The target was the cnidarian restricted protein from Clytia hemisphaerica.

Target sequence: MPDYARAIIHFSKSDMAVAISNASTKKEKDYRYAVVGVMTLPALFREDPKHYYGIDNTLTPRISHANPDIFDEQEFFIHLDGITIGKSRDPLTALTLMYSCYYVFNLVYPKELQSSLEFIQRFLVKIGDGSKPSGKLITAIT

Starting binder sequence: DKRYYNLLRLASIFNPKGELERYKDFLEVFEKLKEIYEKRGKGMEKKLKLVEEFIKFLKKEIKKAQ

Every structure and binding outcome here was predicted by computation, and none was measured in an experiment.

The first step mutated the binder from K to W at position 47, in helix 3. The lysine formed a salt bridge with target D81 and lay against target F105. Relative to the parent, the best design so far, this made a far poorer predicted binder. No reliable bound arrangement emerged. Tryptophan cannot supply the positive charge that paired with D81, which may explain the loss.

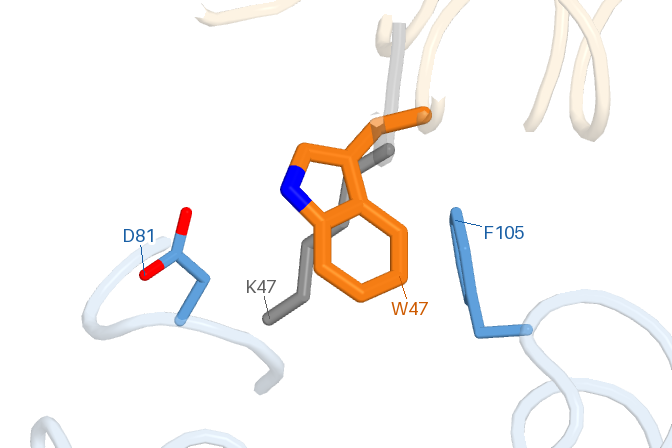
K to W at binder position 47 near target D81 and F105, with the old side chain gray, the new one orange and target residues blue. These views use one predicted model apiece and draw its polar contacts as dashes; only those that persist from model to model count as bonds in the text.

The next step took the same lysine, with its contacts to D81 and F105, from K to V at position 47. Predicted binding deteriorated sharply, again with no dependable pose. A small hydrophobic residue had fared as badly as a large one, pointing to the missing charge more than to size. The lysine stayed.

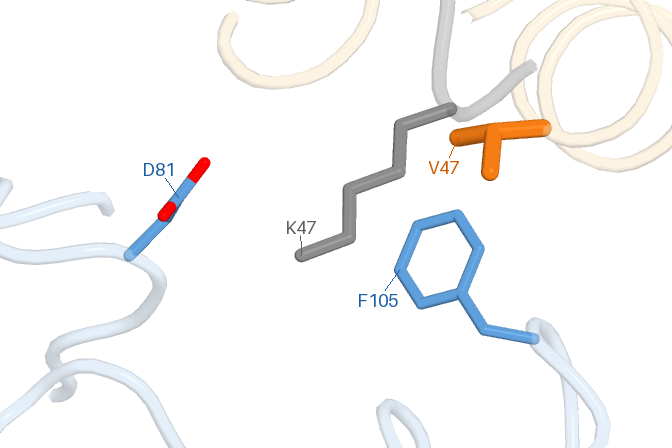
K to V at binder position 47, with target D81 and F105.

In helix 1 came L to F at position 10, where the leucine touched target Y99 and L124. For the binder carrying this mutation, the modelled association was favored over the parent's. The phenylalanine reached target T96, I120, F123 and L124, suggesting that the larger ring filled this mostly hydrophobic patch more fully. This design became the parent.

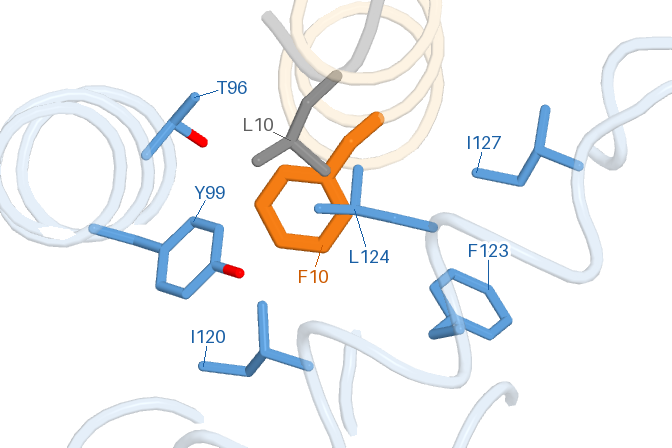
L to F at binder position 10, with target T96, Y99, I120, F123, L124 and I127.

One step combined F to Y at position 30, L to F at position 33 and V to F at position 51. All the original residues touched target F105; F30 also met S100 and V104, and L33 met L80 and I85. Together, the mutations made a much weaker predicted binder than the parent. The pose shifted. Y30 hydrogen-bonded to S100, but both it and F33 lost F105, while F51 retained it. The added bulk may have crowded this region, though no single mutation could be blamed.

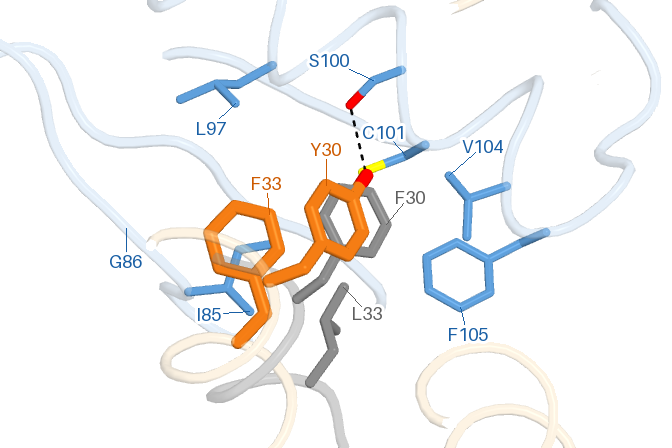
F to Y at binder position 30 and L to F at position 33, with target residues including I85, S100, V104 and F105.

Next came L to V at position 7, R to Y at position 22 and K to V at position 32. Binder L7 rested on target S100 and Y103, R22 had no lasting contact, and K32 lay along target I85. Relative to the parent, predicted binding declined. V7 kept its partners, Y22 only grazed target T96, and V32 lost touch with the target. Shorter side chains at 7 and 32 may have loosened the fit, but their effects were not separated.

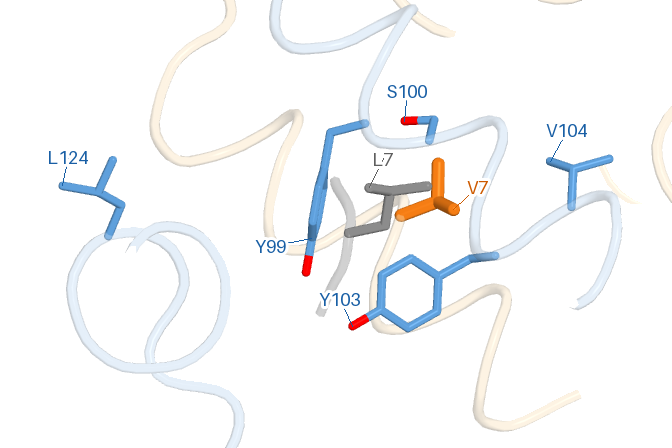
L to V at binder position 7, with target Y99, S100, Y103, V104 and L124.

In helix 3, the mutation was F to M at position 54, whose ring sat against target V104. The computed association was strongly disfavored relative to the parent. Methionine scarcely reached V104, and binder F26 and F30 both lost target S100. The rigid ring probably covered V104 and braced neighboring side chains in a way that a flexible chain could not.

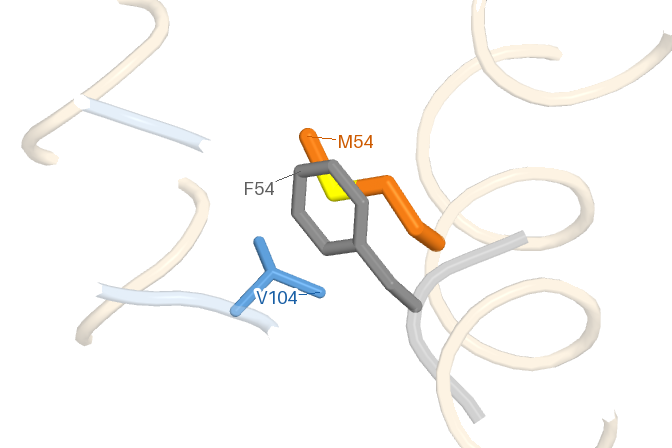
F to M at binder position 54, with target V104.

The following step paired N to K at position 6 with F to H at position 26. The asparagine only brushed target Y103 and L124, while the phenylalanine lay on T96, L97 and S100. The pair made a better predicted binder than the parent. K6 touched target G128, H26 kept L97 and hydrogen-bonded to S100, and binder F30 gained target C101. A polar ring plausibly suited the serine hydroxyl, although either mutation could have driven the gain. Both were carried forward.

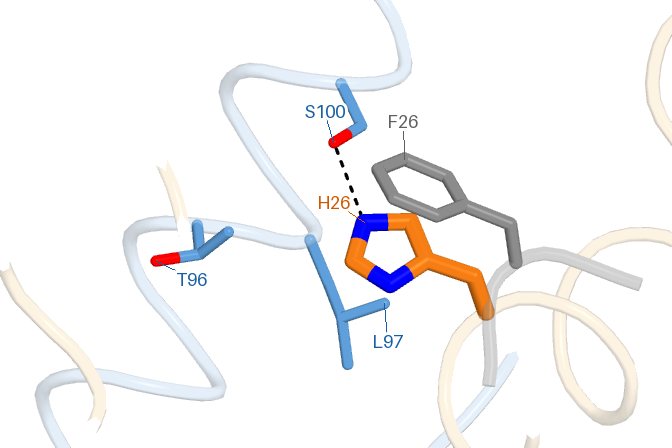
F to H at binder position 26, with target T96, L97 and S100.

Then came K to R at position 47, the lysine that paired with target D81 and touched F105. Predicted binding remained about the same, and the parent was retained. Arginine preserved both interactions. Set beside tryptophan and valine, it suggested that this position needed a long, positively charged side chain.

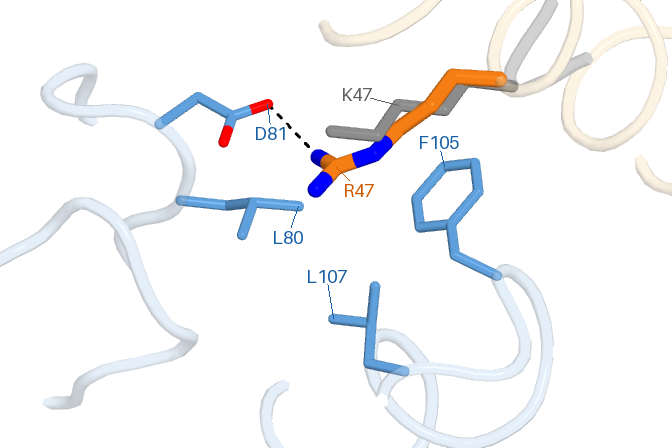
K to R at binder position 47, with target L80, D81, F105 and L107.

Another step joined A to G at position 11 with D to E at position 25. The alanine touched target T96, and the aspartate lightly brushed T93 and L97. For this binder, the predicted association was less favorable than the parent's. E25 settled against T93, but G11 hardly met T96 and the pose moved. Hydrogen bonds from binder R3 to target Y103 and from binder N15 to target T93 disappeared. That rearrangement may have been the cost, though it could not be assigned to either mutation.

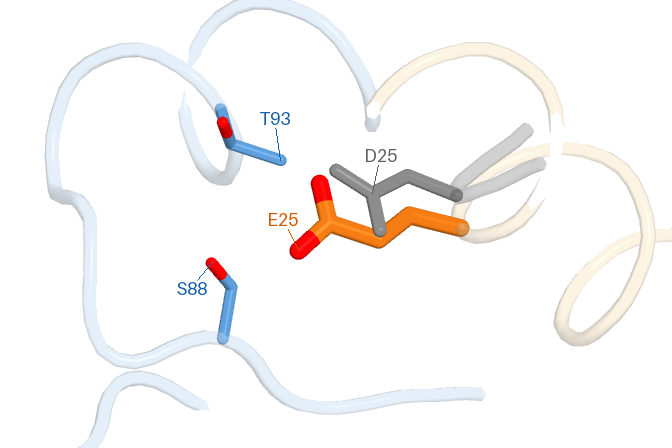
D to E at binder position 25, with target S88 and T93.

Back in helix 1 came S to A at position 12, a residue with no persistent target contact. This gave a binder predicted to be roughly equivalent to the parent, which stayed in place. Alanine made no lasting contact either, so the hydroxyl seemed to matter little.

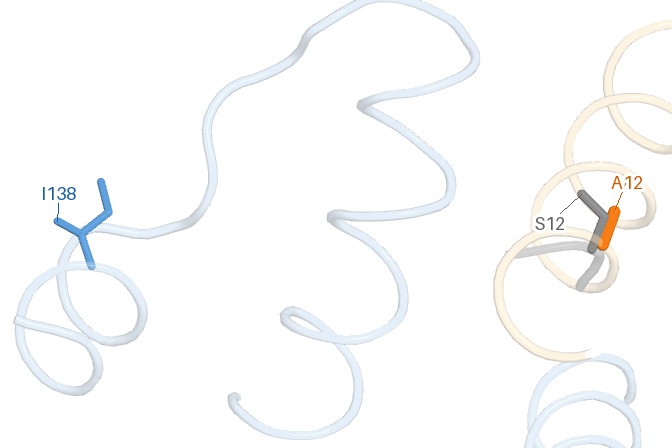
S to A at binder position 12, with target I138.

The next step brought K to D at position 6, F to W at position 30 and L to A at position 50. Binder K6 touched target G128, F30 nestled against S100, C101, V104 and F105, and L50 met F105. Predicted binding fell far below the parent's. D6 touched V125, W30 lost C101, and A50 lay against V104 and F105. The pose shifted, again breaking the binder's hydrogen bonds to Y103 and T93. Resizing the hydrophobic residues may have spoiled the fit, but the charge reversal could also have contributed.

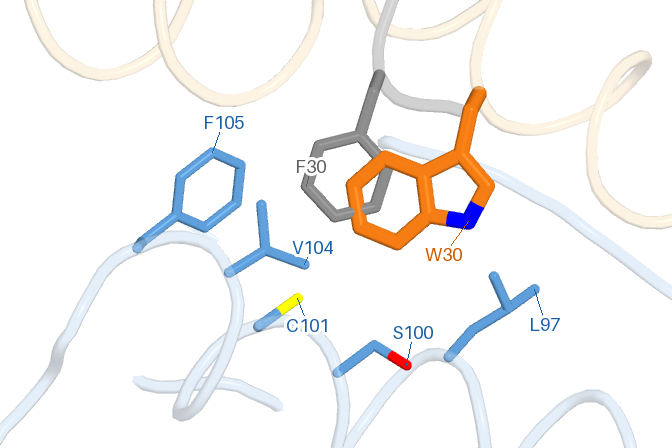
F to W at binder position 30, with target L97, S100, C101, V104 and F105.

In helix 2 came R to K at position 22, where the arginine had no stable contact with the target. The modelled association was disfavored relative to the parent. Lysine made no stable contact either. Elsewhere, binder R3 lost a hydrogen bond to target Y103, F30 lost C101 and L33 lost L80. The contacts did not explain how so mild a mutation led to this.

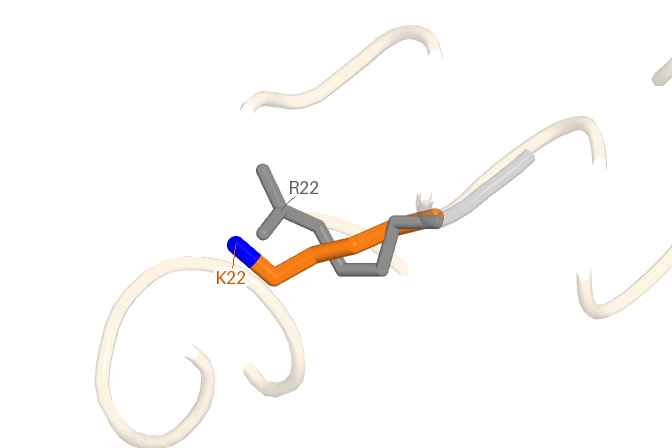
R to K at binder position 22, with no target residue close enough to be drawn.

A further step combined R to K at position 9, N to D at position 15 and H to F at position 26. Binder R9 skimmed target I127, N15 hydrogen-bonded to T93, and H26 touched L97 and hydrogen-bonded to S100. The combination made a poorer predicted binder than the parent. K9 had no lasting contact, D15 placed its negative charge near target D90, and F26 met T96 and L97 without the bond to S100. Charge repulsion and lost hydrogen bonds were both plausible causes.

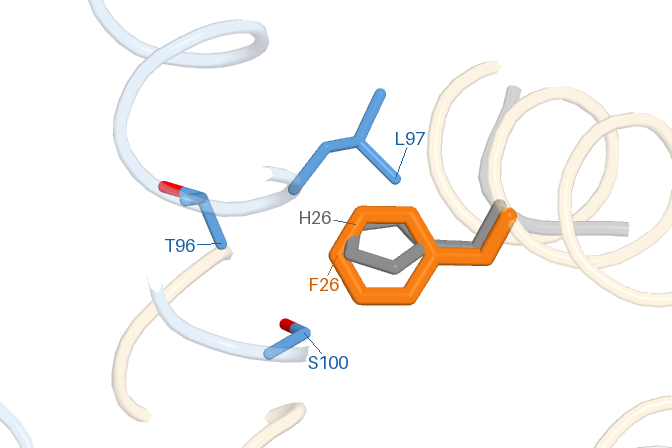
H to F at binder position 26, with target T96, L97 and S100.

Then came R to N at position 3, A to G at position 11 and K to R at position 47. Binder R3 lay against target Y103 and hydrogen-bonded to it and to N106; A11 touched T96, and K47 met D81 and F105. Relative to the parent, predicted binding improved. N3 kept a backbone hydrogen bond to Y103, G11 barely reached T96, and R47 preserved the lysine's interactions. Meanwhile, binder K2 moved onto Y103 and V104 and hydrogen-bonded to N106.

Arginine at 47 had been neutral alone, and glycine at 11 had appeared in a less favored design. The shorter residue at 3 might therefore have helped by making room for K2, but no variant tested it alone. All three mutations entered the new parent.

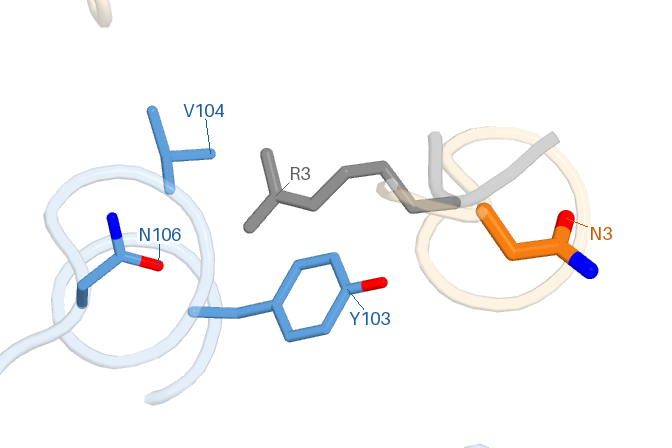
R to N at binder position 3, with target Y103, V104 and N106.

The following step made K to Y at position 2, F to N at position 10 and R to L at position 40. Binder K2 engaged target Y103, V104 and N106; F10 sat among L95, T96, I120, L124 and V125; and R40 hydrogen-bonded to the backbone of D81. The predicted association was far less favorable than the parent's. Y2 and N10 had no sustained contacts, L40 only grazed target I83, and the binder changed pose. Putting a small polar residue into a hydrophobic patch was a likely cause, though the hydrogen bonds at 2 and 40 were lost too.

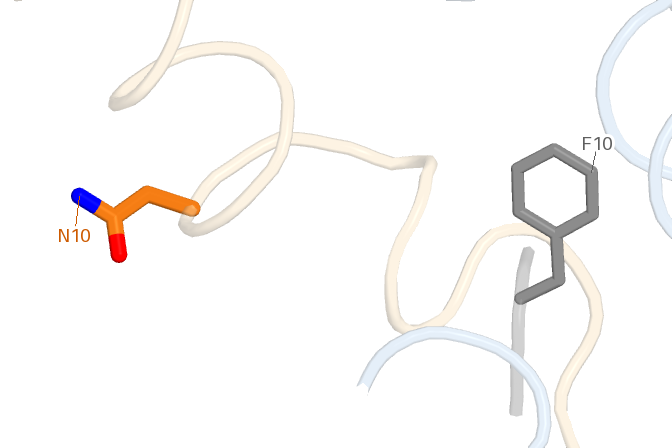
F to N at binder position 10, with the old binder laid onto the new pose and no target residue close enough to be drawn.

R to K at position 22 was then tried on the current parent, whose arginine still had no lasting target contact. This time the mutation gave a binder predicted to be about equal to the parent, and it was not kept. K22 brushed target T93 and T96, while binder K2 lost its contacts and D1 took up target Y103. The different outcomes of this mutation suggested that its effect depended on the rest of the binder.

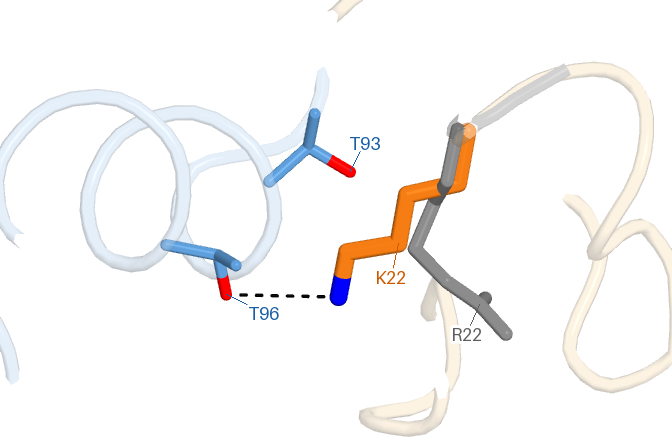
R to K at binder position 22, with target T93 and T96.

The best design overall was thus that parent. It carried R to N at position 3, N to K at position 6, L to F at position 10, A to G at position 11, F to H at position 26 and K to R at position 47. It was predicted to bind far better than the starting design, with a confidently modelled interface.

Final binder sequence: DKNYYKLLRFGSIFNPKGELERYKDHLEVFEKLKEIYEKRGKGMEKRLKLVEEFIKFLKKEIKKAQ

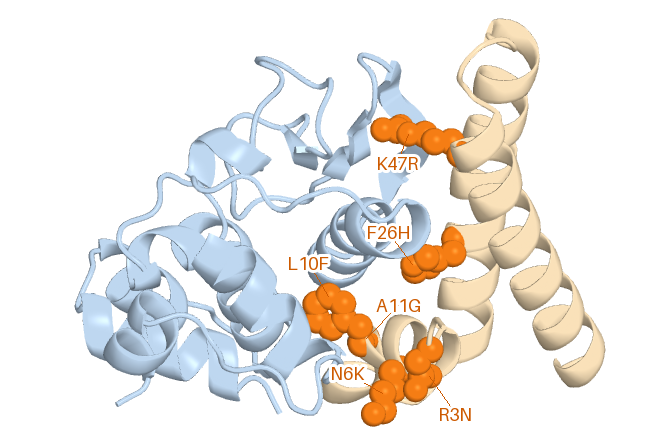
The whole final complex, with the target pale blue, the binder pale orange and side chains that differ from the start as orange spheres.

For this target, the predictions favored close hydrophobic packing with well-placed polar partners. The clearest preferences, each from single mutations, were phenylalanine at binder position 10 for the patch around target I120 and L124, phenylalanine at 54 against V104, and lysine or arginine at 47 beside D81. Binder F30, L33, L50 and V51 surrounded target F105, L7 lay on Y103, and V29 and I36 covered I85 and I83, respectively.

With less certainty, the predictions favored histidine at binder position 26 to hydrogen-bond with target S100, and a K2 and N3 segment able to engage Y103 and N106. Binder Y37 and R40 added hydrogen bonds to D81. The predictions argued against uncharged hydrophobic residues at 47 and methionine at 54. On the weaker evidence of combined mutations, they also discouraged a small polar residue at 10, extra bulk around target F105, and an acidic residue at 15 facing target D90.